Engineer: A phenylalanine juts from a helix in the middle of the binding site on our target, a bacterial DUF7698 domain-containing protein. The binder is a nanobody.

The target sequence is: MTRIELLDKAAENGTRFKDIDINPTFGAAYFYSIDAGNDLINFAEVIWDYDIDPILENCKRLGISEFTISSTFSSLITTIAELQKKGCTLDGLTEINSRYDDWKTGKKERIPAFKMSIAK

The starting nanobody is: EVQLLESGGGEVQPGGSLRLSCAASGFTFSDSIMSWYRQAPGKQREWVSVISSHGYTHYAESVKGRFTISRDNAKNTLYLQMSSLRAEDTAVYYCARLYFDPGYDLYFSWGQGTLVTVKP

Here is the predicted structure of the unmutated complex.
């Protein structure tokens, strides 16, 4: 499922994210990914250990099977390892739009991100 | 108080064009993701198009190539240029604002809708 489909489902339900148990880290990734024009939900901020299970539950409930991680933080390798233990696959590197404009082009800066797939 | 006021709906022949407008007030328009939804009689409300605060656009497959979403931040106005209209485009069209506040809540605010009727 793309994040545009998530937007449609959220609007269909008349939703504030907190009223449907959406994890704040997931909610931020959702919003900023729409605003940056990314097709997949991208995590540009720290994913804490306690976010992992709620994020995966949100993805499962909402039918999201793919996401990206562009954030760099000290526990990133451990976070990816934990995601894999919980049934995700690291698909490799891809490029996504950052939240920041490239000063030469006026378009969003393209940055690398890890792509992850979620097992069903 | 958030207010969204749609206008520009009406009757049109198949193949015709209409331009919908949405006048916005009560919030910082330039920071908001704006979107069009529609609801045909007896059907679920469906997403039509979205435009990010930075001008990135996405379209439902059923309208891609025929509809163009745009915004004028100086006038606090959202637009939907509809062309090559078909009978299945007959619906009430809703302007929607997507807002993410610092508490990580995502809100949808809706206009009252404007009716578009494509004659058989």
């Amino acid at each position: 499922m793309t994040r545009i489909e998530l937007l449609d489902k959220a609007a269909e339900n008349g939703t504030r994210f907190k009223d449907i148990d959406i994890n704040p880290t997931f909610g931020a990734a959702y919003f900023y990914s729409i605003d940056a024009g990314n097709d997949l939900i991208n995590f540009a901020e720290v994913i804490w250990d306690y976010d992992i299970d709620p994020i995966l539950e949100n993805c499962k409930r909402l039918g999201i099977s793919e996401f990206t991680i562009s954030s760099t933080f000290s526990s990133l390798i451990t976070t990816i390892a934990e995601l894999q233990k919980k049934g995700c696959t690291l698909d490799g590197l891809t490029e996504i739009n950052s939240r920041y404009d490239d000063w030469k082009t006026g378009k969003k800066e393209r940055i690398p991100a890890f792509k992850m797939s979620i097992a069903k | 108080e958030v207010q969204l006021l749609e206008s520009g709906g009406g009757e049109v022949q198949p193949g015709g064009s209409l331009r919908l407008s949405c006048a916005a007030s009560g919030f910082t328009f330039s920071d908001s993701i704006m979107s069009w939804y529609r609801q045909a009689p007896g059907k679920q409300r469906e997403w039509v198009s979205v435009i990010s605060s930075h001008g990135y656009t996405h379209y439902a497959e059923s309208v891609k190539g025929r509809f163009t979403i745009s915004r004028d931040n100086a006038k606090n106005t959202l637009y939907l240029q509809m062309s090559s209209l078909r009978a299945e485009d007959t619906a009430v069209y809703y302007c929607a604002r997507l807002y993410f506040d610092p508490g990580y809540d995502l809100y949808f605010s809706w206009g009252q809708g404007t009716l578009v009727t494509v004659k058989p």

Analyst: That is target F31, met by binder I33 in CDR1 and by F100 and L106 in CDR3. All structures and binding effects here are computed, and would need experiments to confirm them. Each step modifies the template, meaning the best design so far.

Engineer: Binder H58, in CDR2, rests against target I4. What does H58->Q do?

Analyst: Predicted affinity rises, and Q58 enters the template. The glutamine hydrogen-bonds to the backbone of target N38, so a flexible amide may suit this loop better than a ring does.

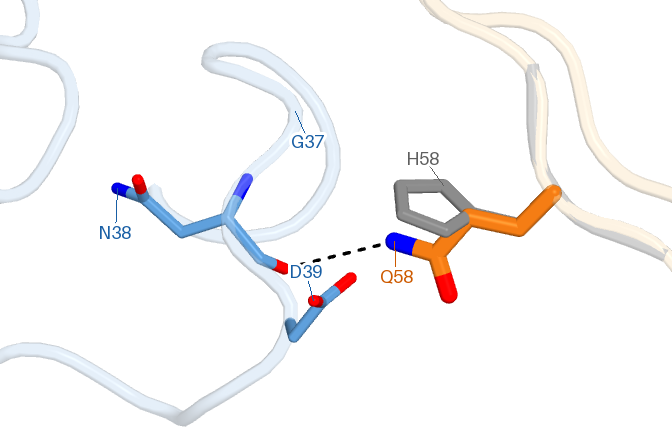
H58->Q is shown with the old side chain in gray, the new one in orange, and target G37, N38 and D39 in blue. Each close-up shows one of several predicted models, with close polar atoms joined by dashes; the text goes by what most predictions agree on, which may be fewer bonds.

Engineer: In CDR3, F100 contacts target A28, F31 and Y32, while F108 contacts A10 and A11. What about F100->L/F108->G?

Analyst: The pair is predicted to bind better, and both carry forward. L100 keeps the same partners, and G108 forms backbone hydrogen bonds with target G14 and T15. Binder Y104 also gains a hydrogen bond to target E45, while H54 loses target K108. This step alone cannot divide the credit.

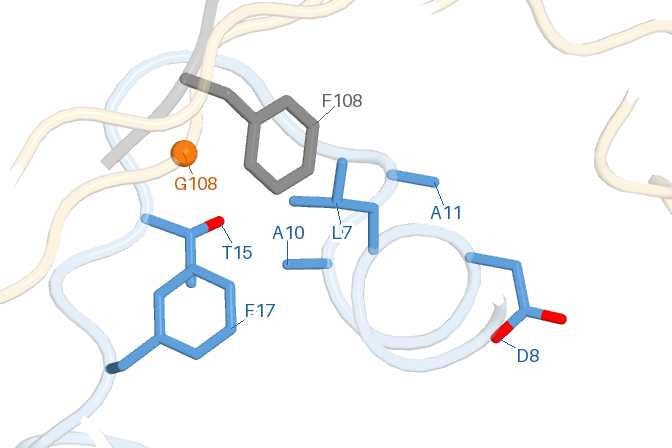
F108->G appears with target residues including A10, A11, T15 and F17.

Engineer: Suppose L100->F returns the ring to target A28, F31 and Y32, with binder G108 retained.

Analyst: Predicted affinity falls sharply, so L100 stays. Phenylalanine reaches the same residues, but binder L98 loses contact with target F17, and Y104 no longer lies against target E45. Leucine probably fills this space without displacing its neighbors.

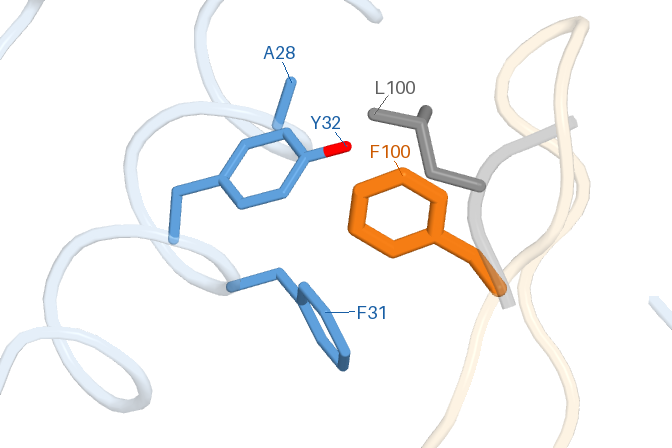
L100->F is drawn beside target A28, F31 and Y32.

Engineer: Y99->V/L100->V changes that leucine along with a tyrosine that only grazes target F31. How does it fare?

Analyst: It is much less likely to bind, by the model, and is dropped. No reliable complex emerges, leaving no new contacts to read. Valine may be too short at position 100, though losing the tyrosine could matter too.

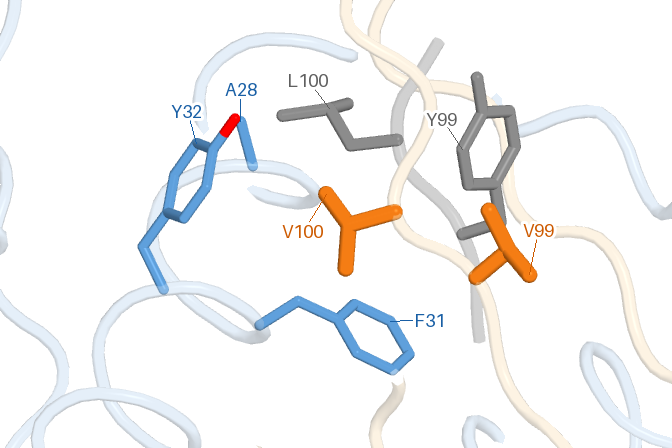
Y99->V/L100->V is shown near target A28, F31 and Y32.

Engineer: Binder S53 hydrogen-bonds to target D35. L106 pairs backbones with target F17 and touches F17, G27 and F31, while G108 bonds to G14 and T15. What follows from S53->H/L106->V/G108->S?

Analyst: These substitutions are expected to reduce affinity greatly, and the template stands. The model cannot place this binder with confidence. Shortening L106 could leave a hydrophobic gap, but its effect is not isolated.

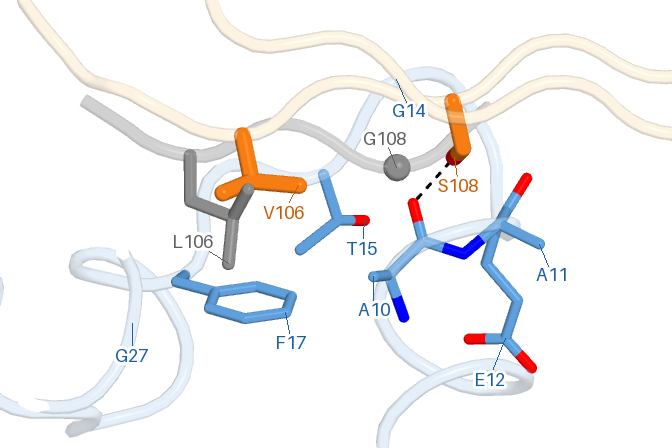
L106->V/G108->S appears with target residues including G14, T15, F17 and G27.

Engineer: And Q58->K/L98->I/G108->H? Q58 now only skims the target around I4 and N38, L98 nestles among target L7, F17, Y30 and F31, and G108 has its backbone bonds.

Analyst: That variant is predicted to bind worse and is set aside. K58 makes a salt bridge with target D39, and H108 reaches L7 and F17 while keeping the G14 bond. However, I98 retains only F31. The lost hydrophobic contact may outweigh the additions, though any of the substitutions could contribute.

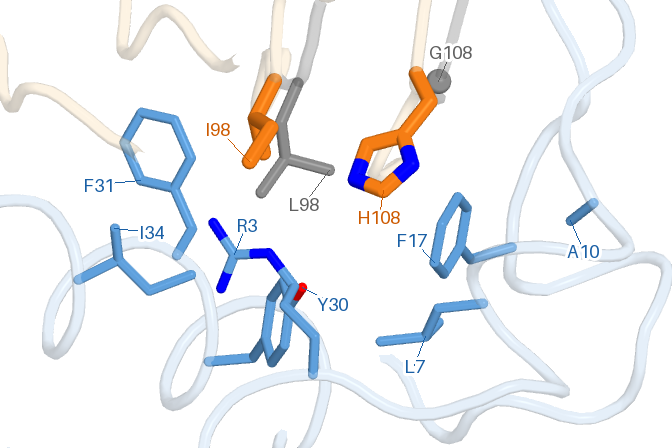
L98->I/G108->H is seen with target residues including L7, F17, Y30 and F31.

Engineer: Binder I33 sits against target F31, I34 and D35. What happens with I33->F?

Analyst: Predicted affinity falls steeply, so isoleucine remains. There is no dependable structure to inspect, but a rigid ring is plausibly too bulky this close to the helix.

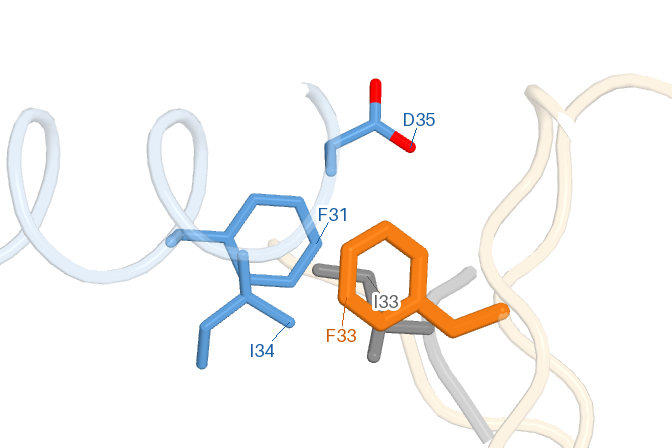
I33->F is drawn with target F31, I34 and D35.

Engineer: Consider L98->I/L100->T/Y107->S. The leucines both meet target F31 and its neighbors, and Y107 leans on target R16.

Analyst: By the model, this design is far less likely to bind, and nothing carries forward. Its placement is uncertain. Reshaping one leucine while introducing smaller, polar residues probably erodes the nonpolar surface of CDR3, but no single substitution can be blamed.

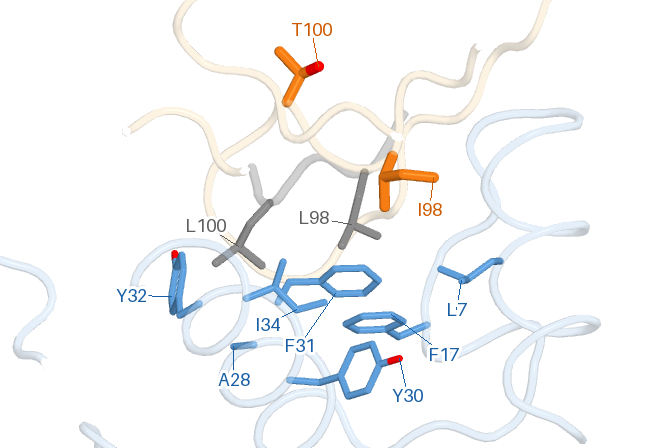
L98->I/L100->T appears among target residues including F17, A28, Y30, F31 and Y32.

Engineer: Binder Y56 lies against target G37 and K108. How does Y56->D compare?

Analyst: It is predicted to bind much worse, so the template keeps Y56. No convincing bound arrangement appears. Aspartate could in principle pair with the target lysine, but a ring covering this loop seems more useful than a short, charged group.

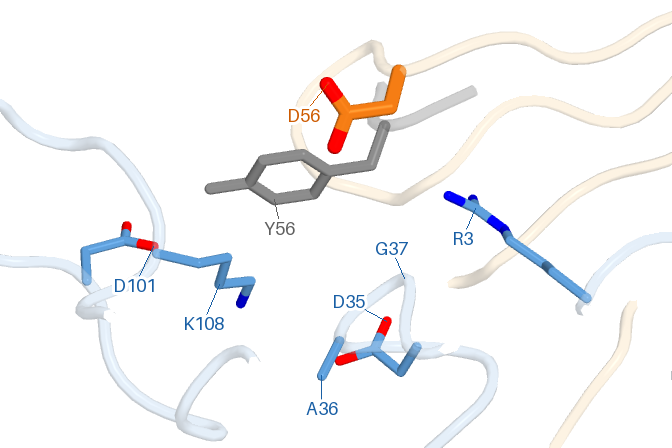
Y56->D is shown with target residues including A36, G37, D101 and K108.

Engineer: What about S53->K/Y56->H/G108->F? That alters the serine bonded to target D35, the same tyrosine, and the glycine bonded to target G14 and T15.

Analyst: Together they are expected to enhance affinity, and all join the template. K53 keeps the backbone bond to D35 and lies along F31 and D35. H56 covers target A36, G37 and K108. F108, the starting residue again, trades the backbone bonds for contact with target L7 and F17. Added nonpolar contact may explain the gain, though the shares are unresolved.

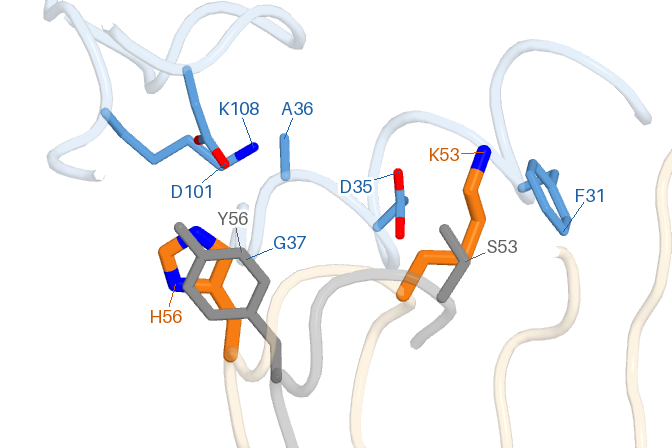
S53->K/Y56->H is drawn with target residues including F31, D35, A36, G37 and K108.

Engineer: Binder H54 hydrogen-bonds to target D35, L100 meets A28, F31 and Y32, and Y104 touches A28 and bonds to E45. What does H54->V/L100->V/Y104->T give?

Analyst: A large fall in predicted affinity, leaving the template unchanged. Without a trustworthy complex, the cause is open. Both hydrogen bonds are at risk, and valine again replaces the leucine at position 100.

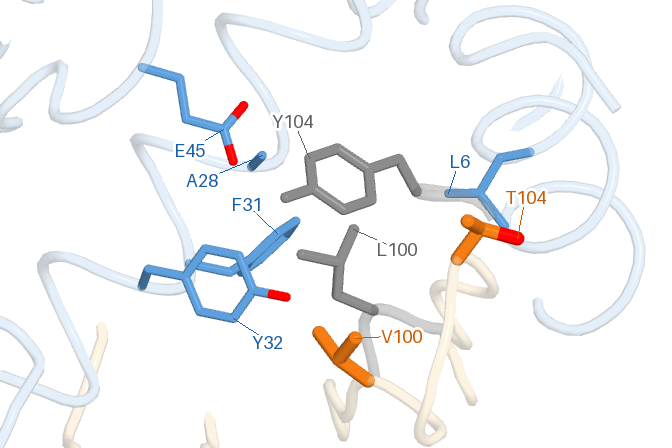
L100->V/Y104->T appears with target residues including A28, F31, Y32 and E45.

Engineer: Binder L98 currently touches target F17, Y30 and F31. What about L98->Y alone?

Analyst: The design is predicted to bind worse, and leucine stays. Tyrosine keeps those partners and adds a hydrogen bond to Y30, while binder Y37 loses target I4. The larger side chain may nudge the framework away, or its hydroxyl may be costly to bury.

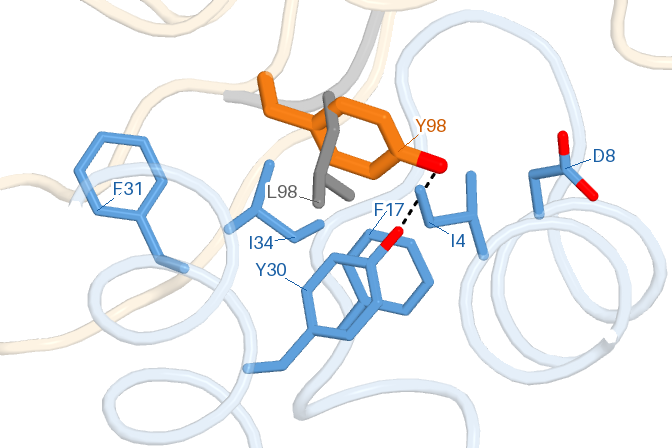
L98->Y is seen with target residues including I4, F17, Y30 and F31.

Engineer: Y107 rests on target T15 and R16, and S109 just brushes target A11. How does Y107->L/S109->T turn out?

Analyst: Predicted affinity falls a long way, so neither is kept. L107 contacts target G14 and R16, and T109 hardly reaches N13 and G14. The framework contacts shift too: binder Y37 and R45 lose target I4, W47 gains it, and W110 loses target L7. The pair may change how the whole nanobody sits.

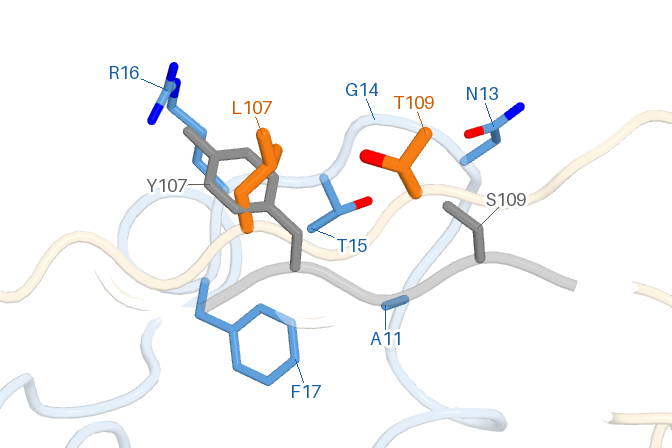
Y107->L/S109->T is shown with target residues including A11, G14, T15 and R16.

Engineer: Take K53->N, replacing the lysine that runs along target F31 and D35.

Analyst: That substitution is expected to reduce affinity, and K53 is retained. Asparagine makes only glancing contact with D35, without the backbone bond or the F31 contact. It probably lacks the reach of lysine's hydrocarbon stem.

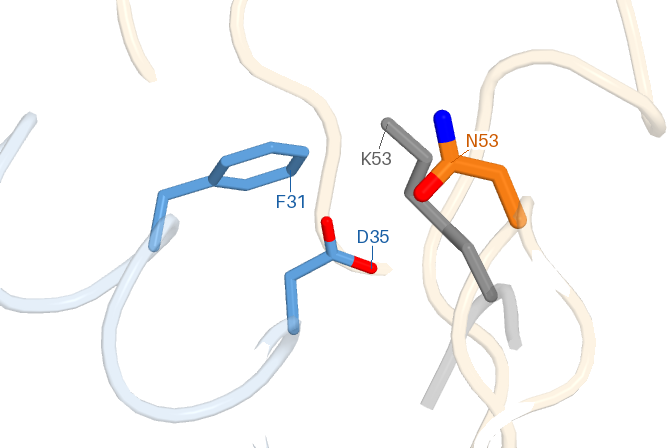
K53->N is drawn beside target F31 and D35.

Engineer: Binder Y99 has only marginal contact with target F31. What does Y99->D do?

Analyst: The model makes it far less likely to bind, so Y99 stays. Aspartate is just as peripheral, and its own contacts don't explain the result. Elsewhere, binder D101 gains a salt bridge to target R16, but K53 loses F31, and Y37 and R45 lose I4. The tyrosine may support the shape of CDR3.

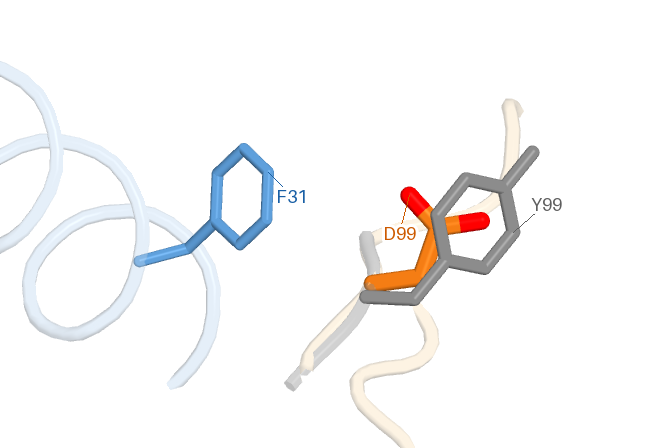
Y99->D appears next to target F31.

Engineer: And K53->A, at the lysine contacting target F31 and D35?

Analyst: It is predicted to bind far worse and is not adopted. Alanine keeps the backbone bond to D35 but loses the side-chain contacts, and binder D105 and Y107 loosen against target R16 and T15. As with asparagine, length seems important, although the contacts don't clearly explain why alanine costs more.

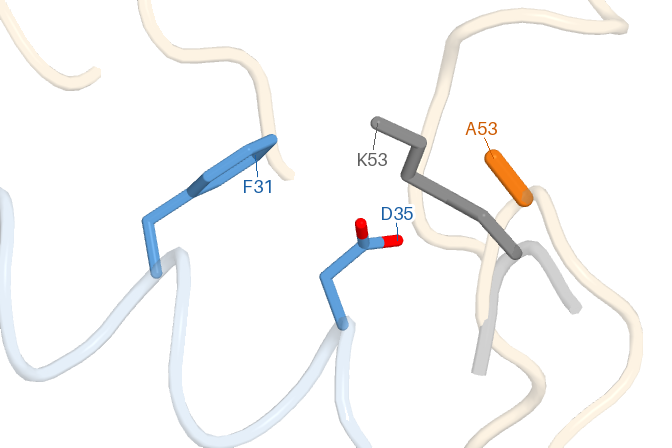
K53->A is shown with target F31 and D35.

Engineer: Which design ranks highest overall?

Analyst: The template carrying S53->K/Y56->H/H58->Q/F100->L, which is predicted to bind far better than the start and has a confidently modelled interface.

Its sequence is: EVQLLESGGGEVQPGGSLRLSCAASGFTFSDSIMSWYRQAPGKQREWVSVISKHGHTQYAESVKGRFTISRDNAKNTLYLQMSSLRAEDTAVYYCARLYLDPGYDLYFSWGQGTLVTVKP

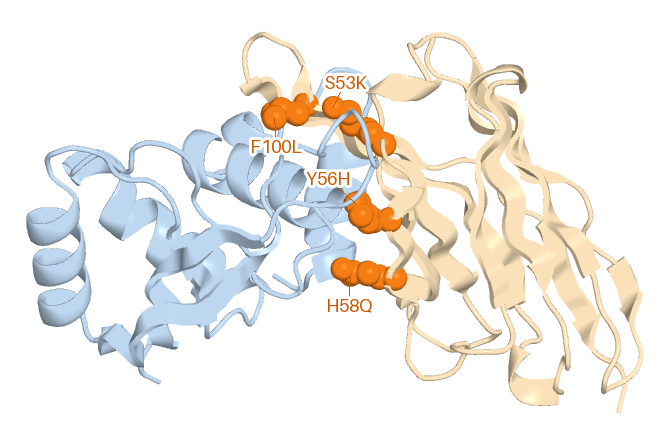
The whole final complex shows the target in pale blue, the binder in pale orange, and side chains that differ from the start as orange spheres.

Engineer: So what does this target want from a binder?

Analyst: The predictions favor aliphatic side chains around target F31, supplied by binder I33, L98, L100 and L106. Target D35 takes hydrogen bonds from binder S52, K53 and H54, with position 53 best served by a side chain long enough to reach F31. A ring at 56 suits target G37 and K108. Glutamine is preferred to histidine at 58, though its early hydrogen bond does not persist.

In the favored design, binder Y104 bonds to target E45, D105 forms salt bridges with R16 and K18, Y107 covers T15 and R16, and F108 meets L7 and F17, though none is tested alone. Framework Y37, R45 and W110 hold the target's first helix.

The predictions argue against aromatic replacements at 33, 98 and 100, short side chains at 53, and aspartate at 56 or 99. Combinations that swap the CDR3 leucines for beta-branched residues also fare poorly. An added hydrogen bond or salt bridge does not appear to compensate for disturbing the hydrophobic fit.